The target is a DUF488 family protein from Planctomycetaceae.

Target sequence: MYDAGPKDGRYRVLVDRLWPRGISKDDLDADAWLKEVAPSDDLRKWFGHDADKWDEFRRRYRAELPEHEDDCRQLVDRARRQTVELVYAARDDHHNNAVVLAEYLEELECRRRWDEGWIVGGHTTPVKDQLKEAGGLWYMRHRVWTMPDRETWEYAQSLLPGEF

Starting minibinder sequence: DEDEELRRFQILIKVQAPADEPGVYDLTLIGRDRETGEIERLEGRVDVSDDDPDAFDEILEEKIRELIREYLRR

Computed backbone of the complex, before any changes:
């Protein structure tokens, strides 16, 4: 059967401006349809699936996302409690707009952790794997590790050599 | 529009990150051949944090491209 499969407790979001052909509402079983976080109609028309434009398309789509930051923050907030599943219809092997969205959502989560103070500074390279296992995310903008909460941040601090 | 309505293969992509595995993305392709009615499902998994953390988009994007190409070769 052509369906999106079981949700298994996931929050399923359709991130496409057009409803995917050949699938019913019940078979897609999306919890939300966030058309606004998909690339704009003007951007899609300009792109026209021209592979030579893909790098510029990604840059422009990335620039559209802040206009819908509130919707994106709601997804990030939900992702703390429930796995988020992004669904879209692929039109060719170059149309990967969900990648740009996923990257933006990770940046928003890093920003949240930064604002709450869960920052791990110093020489973290030797403990990178332990930070990752504890839920650390690399905040590219500020080039630091960020931890999900106070408990994991305190663990991360315990890994850093304070006496050498 | 009409190209999408006439396409032989319809493809859905699901991108998910399990909450207990930061940086790991699970990918599912659900493909339908409109002419035969055949349904195929391909799975992929990638850890975008294992290599250069600054290469997130390149790693995830290439994995999705690989799934689509694999499906279309069939």
């Amino acid at each position: 059967m052509y369906d999106a499969g079981p949700k298994d407790g996931r929050y399923r979001v359709l991130v496409d401006r057009l409803w995917p052909r050949g699938i019913s509402k019940d078979d897609l079983d999306a919890d939300a349809w966030l058309k606004e976080v998909a690339p704009s109609d003007d951007l899609r028309k300009w792109f026209g699936h021209d592979a030579d434009k893909w790098d510029e398309f990604r840059r422009r789509y990335r620039a559209e996302l802040p206009e819908h930051e509130d919707d994106c923050r709601q997804l990030v907030d939900r992702a703390r409690r429930q796995t988020v599943e992004l669904v879209y219809a692929a039109r060719d092997d170059h149309h990967n707009n969900a990648v740009v969205l996923a990257e933006y959502l990770e940046e928003l989560e890093c920003r949240r952790r930064w604002d709450e103070g869960w920052i791990v500074g110093g020489h973290t390279t030797p403990v990178k794997d332990q930070l990752k296992e504890a839920g650390g995310l690399w905040y590219m903008r500020h080039r630091v590790w960020t931890m999900p909460d106070r408990e994991t941040w305190e663990y991360a601090q315990s890994l850093l050599p304070g006496e050498f | 529009d009409e190209d999408e309505e006439l396409r032989r293969f319809q493809i859905l992509i699901k991108v998910q990150a399990p909450a207990d595995e930061p940086g790991v993305y699970d990918l599912t392709l659900i493909g339908r051949d409109r002419e035969t009615g055949e349904i195929e499902r391909l799975e992929g998994r990638v850890d975008v944090s294992d290599d250069d953390p600054d290469a997130f988009d390149e790693i995830l994007e290439e994995k999705i491209r690989e799934l689509i190409r694999e499906y279309l070769r069939r």

Every structure and every effect on binding described here is a computational prediction, not a measurement.

The first candidate, L12I/G31N, alters the binder's first and second strands. L12 rests against target Y2, P20 and A89, while G31 only grazes target Y2. The candidate ranks far lower than the starting design, which remains the baseline. No reliable bound arrangement is predicted. Branching nearer the backbone may spoil the fit at position 12, or asparagine may crowd a space that glycine left open, but the effects cannot be separated.

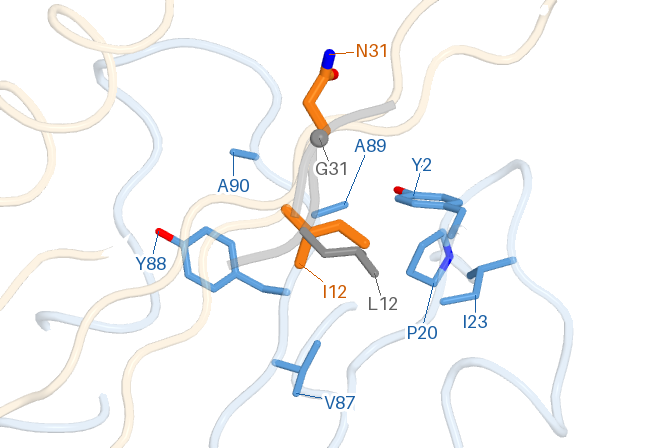
L12I/G31N laid onto the baseline pose near target Y2, P20 and A89, with old side chains gray, new ones orange and target residues blue. Here and below, any dashes link polar atoms that lie close in one sampled model; the description keeps to bonds found in a majority of the models.

In D54W/F56H, the binder gives up a loop aspartate that pairs with target R143 and a second-helix phenylalanine that lies across target A102, E103 and E106. This ranks far lower. W54 settles against target M140, but H56 finds no lasting partner, and binder L12 trades target Y2 and A89 for V87. Either the lost salt bridge or the smaller, more polar ring at position 56 could be responsible.

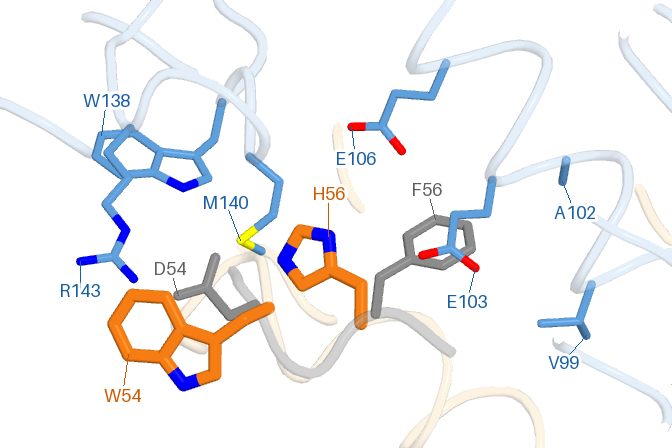
D54W/F56H with target A102, E103, E106, M140 and R143.

K14R changes a first-strand lysine that forms a salt bridge with target E85, hydrogen-bonds to the backbone of target A4 and lies against target V87. The candidate ranks far lower, and its placement on the target becomes uncertain. Since the charge is preserved, shape probably matters: the broad guanidinium group may fit poorly beside the target's own R10 and R12.

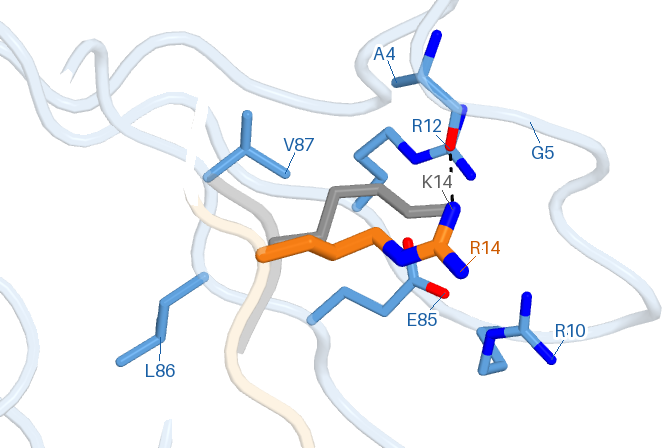
K14R among target A4, R10, R12, E85 and V87.

E4G/L60R involves both binder helices. E4, in the first, brushes target R21, and L60, in the second, sits on target V99. The pair ranks far lower than the baseline and yields no dependable complex. Putting a charge against a hydrophobic valine is the likelier cause, although glycine may also loosen the first helix.

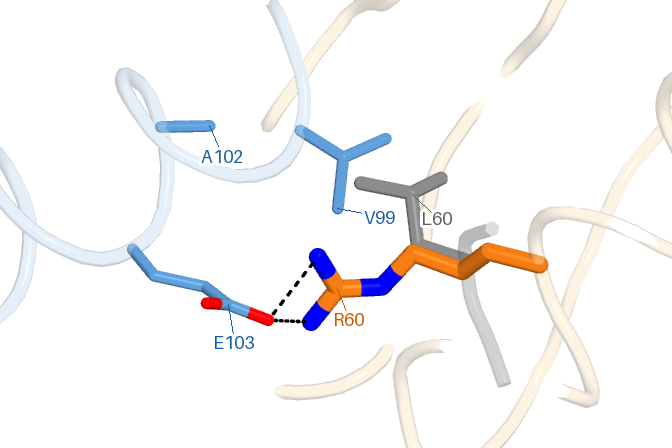
L60R beside target V99, A102 and E103.

On the binder's second strand, I30F replaces an isoleucine that leans on target Y2. It ranks far lower, with no clear docking position. Aromatic rings often pack well together, but this spot near the target's N-terminus may have room only for a compact side chain.

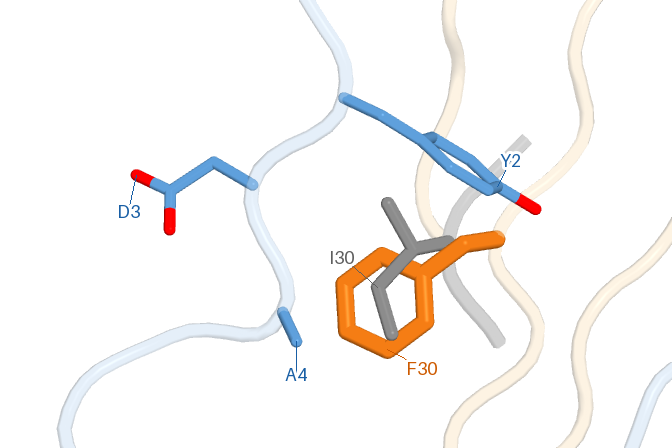
I30F next to target Y2, D3 and A4.

K14I puts a branched hydrocarbon in place of the binder lysine that links target E85 and the A4 backbone. This candidate ranks far lower as well, and the binder cannot be placed with confidence. Isoleucine suits a strand, but its side chain offers neither a salt bridge nor a hydrogen bond. Together with K14R, this suggests that the site favors both lysine's charge and its slender shape.

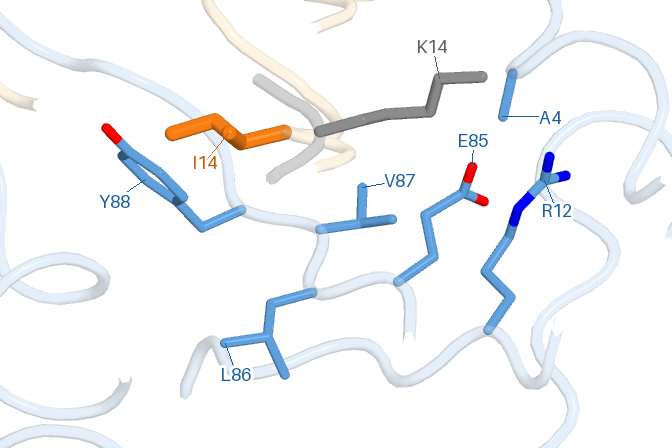
K14I laid onto the baseline pose, with target A4, R12, E85 and V87.

S49D/E61S adds an acid to a binder loop and removes one from the second helix. S49 lies at the fringe of target K128 and K132, while E61 hydrogen-bonds to target W54, touches N96 and pairs with R58. The result ranks far lower. D49 does form salt bridges with those target lysines, but S61 scarcely reaches target W54 and V99. The binder shifts, and its R32 and R41 lose hydrogen bonds to the backbone of target G22 and M1, respectively. The new ion pairs may fail to replace the glutamate's anchoring, or may themselves pull the binder out of place.

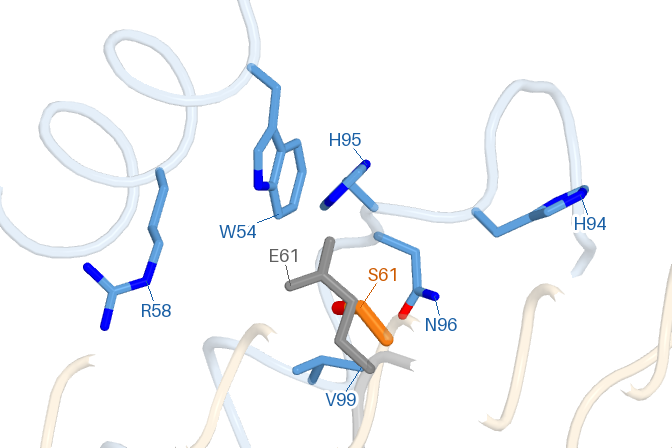
E61S facing target W54, R58, N96 and V99.

I13L/I30F combines a first-strand mutation with phenylalanine at position 30. Binder I13 meets target Y88 through both backbone hydrogen bonding and packing, and binder I30 contacts target Y2. The combination ranks far lower and gives no trustworthy pose. I30F does the same alone, so leucine evidently does not rescue it, and the effect of I13L by itself remains unknown.

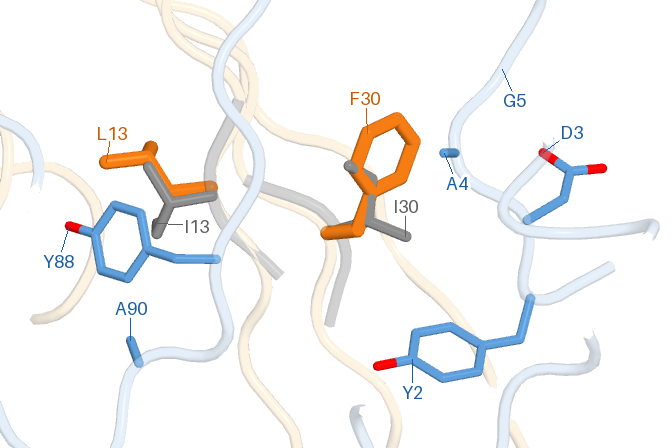
I13L/I30F laid onto the baseline pose, near target Y2, A4, Y88 and A90.

With I30W, an indole replaces the binder isoleucine beside target Y2. Again the candidate ranks far lower, and no well-defined complex emerges. The similar results for phenylalanine and tryptophan point to a size limit, or to a preference for a β-branched residue in this strand.

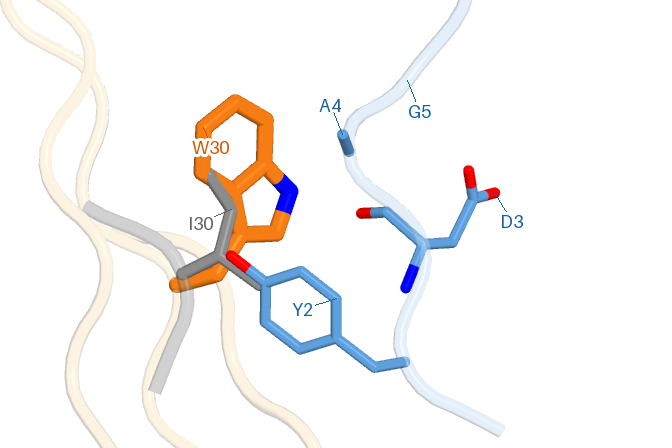
I30W alongside target Y2, D3, A4 and G5.

I68H lies late in the binder's second helix, where isoleucine makes only glancing contact with target A90. It ranks far lower, leaving the binding mode unresolved. So slight a contact does not explain the drop. The isoleucine may instead help hold the binder's own helix against its sheet.

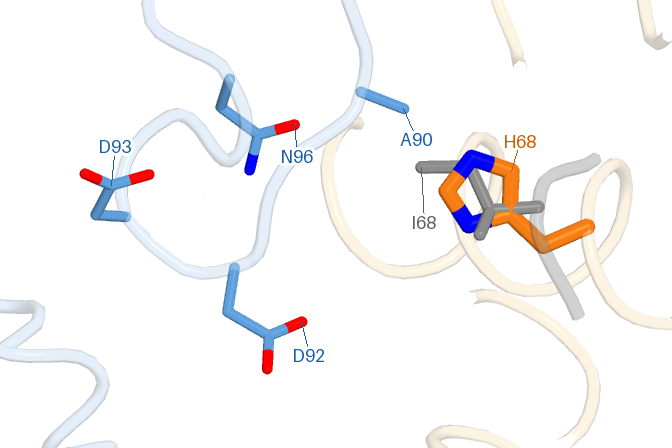
I68H near target A90, D92, D93 and N96.

Q16S/A17F changes the end of the binder's first strand. Q16 touches and hydrogen-bonds to target R10, while A17 just reaches target T83 and V84. The candidate ranks higher and becomes the baseline. S16 hydrogen-bonds to target E85, and F17 nestles among target A79, V84 and L86 while its backbone bonds to that of V84. Binder A19 also gains contact with target R81 and Q82. The ring appears to fill a hydrophobic patch that alanine left vacant, and the strand pairing lengthens, though neither mutation can be credited alone.

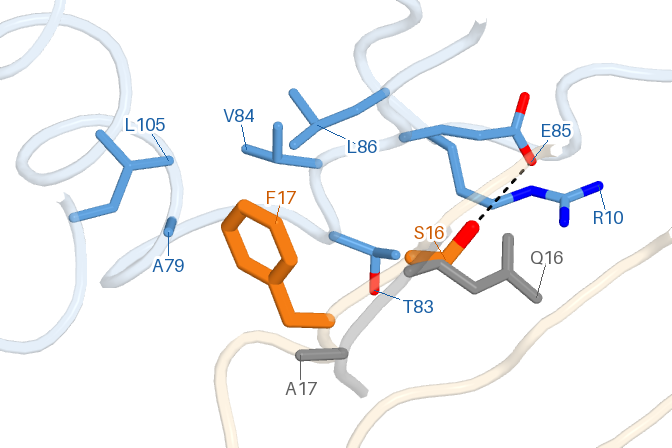
Q16S/A17F with target R10, A79, V84, E85 and L86.

K14I is now applied to the baseline carrying S16 and F17, where the lysine still engages target E85, V87 and the A4 backbone. It ranks far lower. This time a pose is predicted: I14 keeps the packing against target E85 and V87 but lacks the lysine's polar bonds, and binder S16 also lets go of E85. Packing alone seems insufficient at this position.

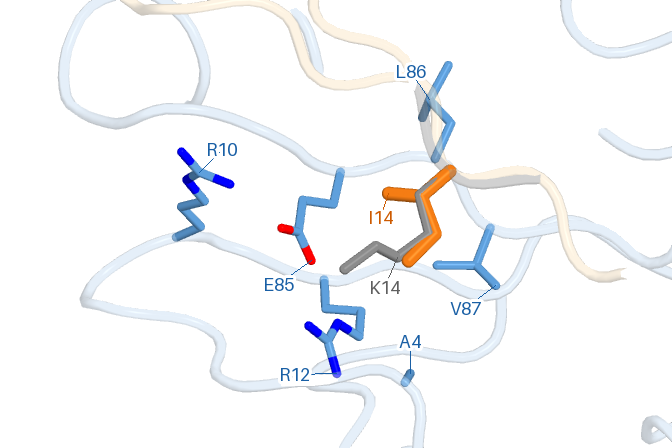
K14I amid target A4, R10, R12, E85 and V87.

In the loop after the binder's first strand, A19I enlarges an alanine that touches target R81 and Q82. This ranks lower than the baseline. I19 contacts target A79 and E109 instead, and binder S16 no longer packs against target E85. The extra bulk probably makes the loop sit differently.

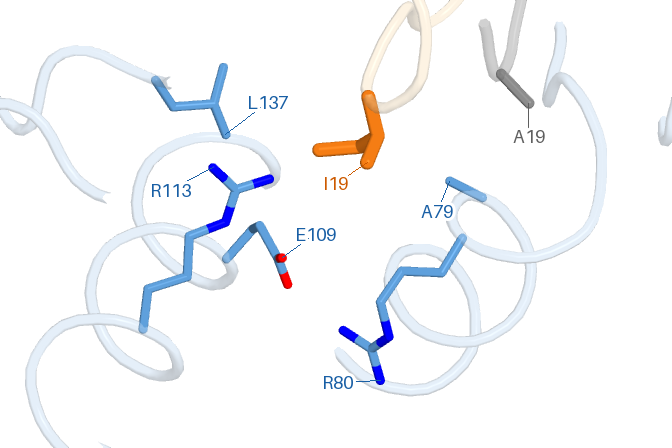
A19I with target A79, R80, E109 and R113, the old binder laid onto the new pose.

S16R exchanges the binder serine bonded to target E85 for a long, positive side chain. The candidate ranks lower. Rather than pairing with E85, R16 reaches the backbone of target A79 and R80 and lies along R81 and Q82. The binder moves, and its F9 replaces I11 as the backbone partner of target A90. This suggests that arginine draws the strand into a less favorable register.

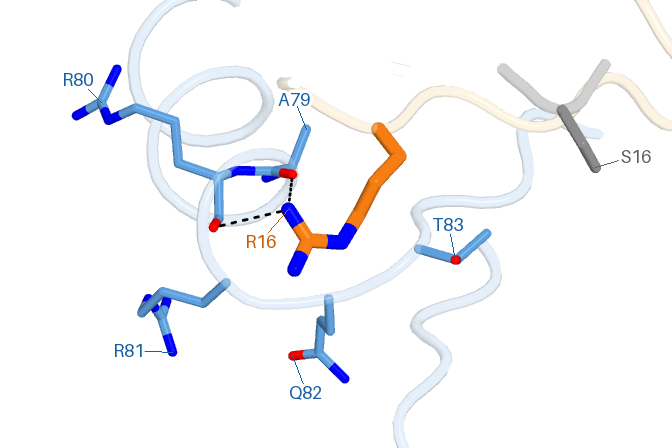
S16R with target A79, R80, R81 and Q82, the old binder laid onto the new pose.

L12R/F56K places positive charges at two hydrophobic binder positions: L12, against target Y2, P20 and A89, and F56, against target A102, E103 and E106. The candidate ranks far lower. R12 finds a salt bridge with target D16 and stays against P20 and A89, but K56 hardly engages the nearby glutamates, and binder S16 loses target E85. The new ion pair may not repay the cost of stripping water from arginine, and lysine probably cannot cover the target helix as a flat ring does.

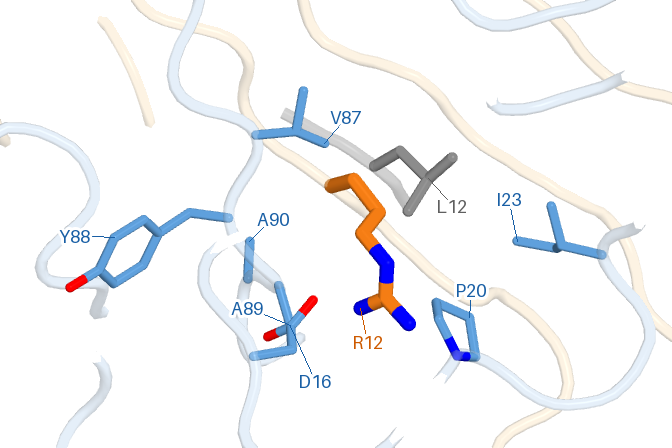
L12R among target D16, P20, V87, Y88 and A89.

P18R replaces the binder proline just beyond the first strand, which only skims target T83. This candidate ranks higher and is carried forward as the baseline. R18 lies along target Q82 and T83. Its neighbor A19 leaves target R81 and Q82 to rest on A79, forming a hydrogen bond between the backbones. No salt bridge appears for R18, so the gain may come from the added packing and from freeing the loop of proline's constraint.

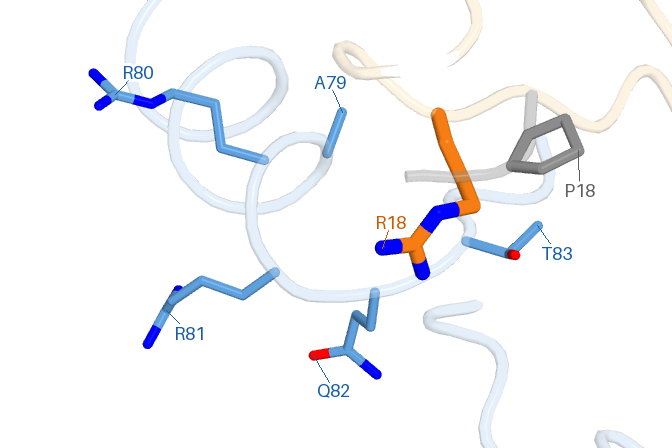
P18R beside target A79, R81, Q82 and T83.

I13Y introduces a phenol ring midway along the binder's first strand, where isoleucine packs and pairs its backbone with target Y88. It ranks far lower, so the baseline stands. Y13 retains the pairing and extends to target A90, H94, H95 and N96, hydrogen-bonding to the H94 backbone. However, the binder shifts: its Q10 and L12 come away from target Y2, and K14 loses its bond to target A4. Accommodating the ring seems to cost more at the target's N-terminus than it gains locally.

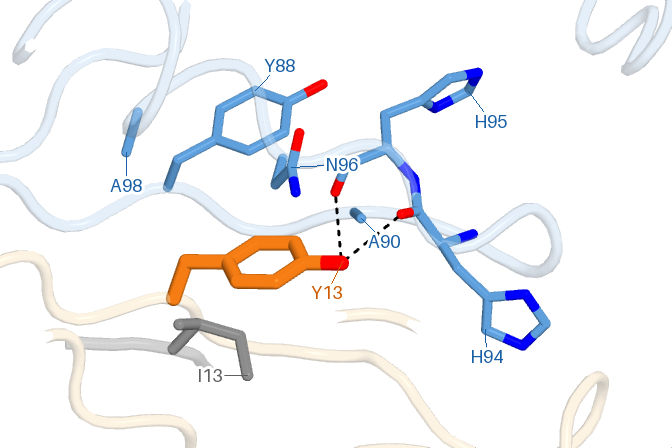
I13Y with target Y88, A90, H94, H95 and N96.

The best design overall carries Q16S/A17F/P18R. It ranks far higher than the starting design, and its interface is predicted with confidence.

Final sequence: DEDEELRRFQILIKVSFRADEPGVYDLTLIGRDRETGEIERLEGRVDVSDDDPDAFDEILEEKIRELIREYLRR

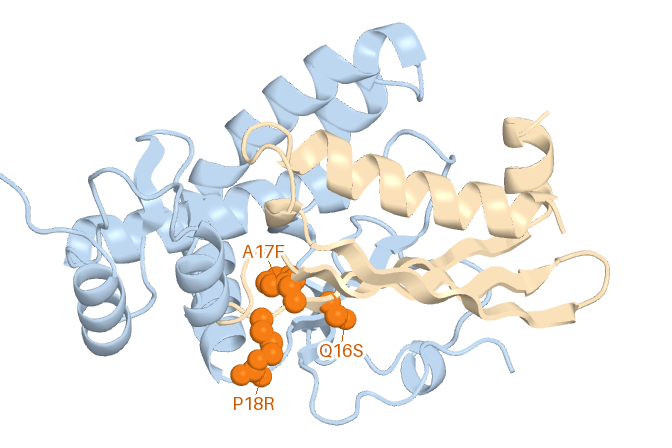
The final complex, with the target pale blue, the binder pale orange and the side chains of Q16S/A17F/P18R as orange spheres.

For this target, the predictions favor a binder strand that extends the target's sheet, with binder I11, I13, V15 and F17 pairing their backbones with target A90, Y88, L86 and V84, respectively. Along that strand, the best design keeps leucine at 12 against target Y2, P20 and A89, isoleucine at 13, and lysine at 14 to link target E85 with the A4 backbone. The predicted gains lie at the strand's far end: a small hydrogen-bonding residue at 16 together with an aromatic ring at 17 on target A79, V84 and L86, then arginine in place of proline at 18, with position 19 kept small.

On either side of the strand, the favored design holds compact I30 against target Y2 and lays its second helix on the target. There, binder F56 covers target A102, E103 and E106, L60 meets target V99, and E61 pairs with target W54 and R58, although these helix residues were changed only alongside others. The predictions disfavor aromatic bulk at binder positions 13 and 30, arginine or isoleucine at 14, arginine at 16, isoleucine at 19 and histidine at 68. With less certainty, they also disfavor charges at the hydrophobic positions 12, 56 and 60. Added salt bridges or extra packing bring no predicted benefit here when the binder shifts and gives up its existing contacts.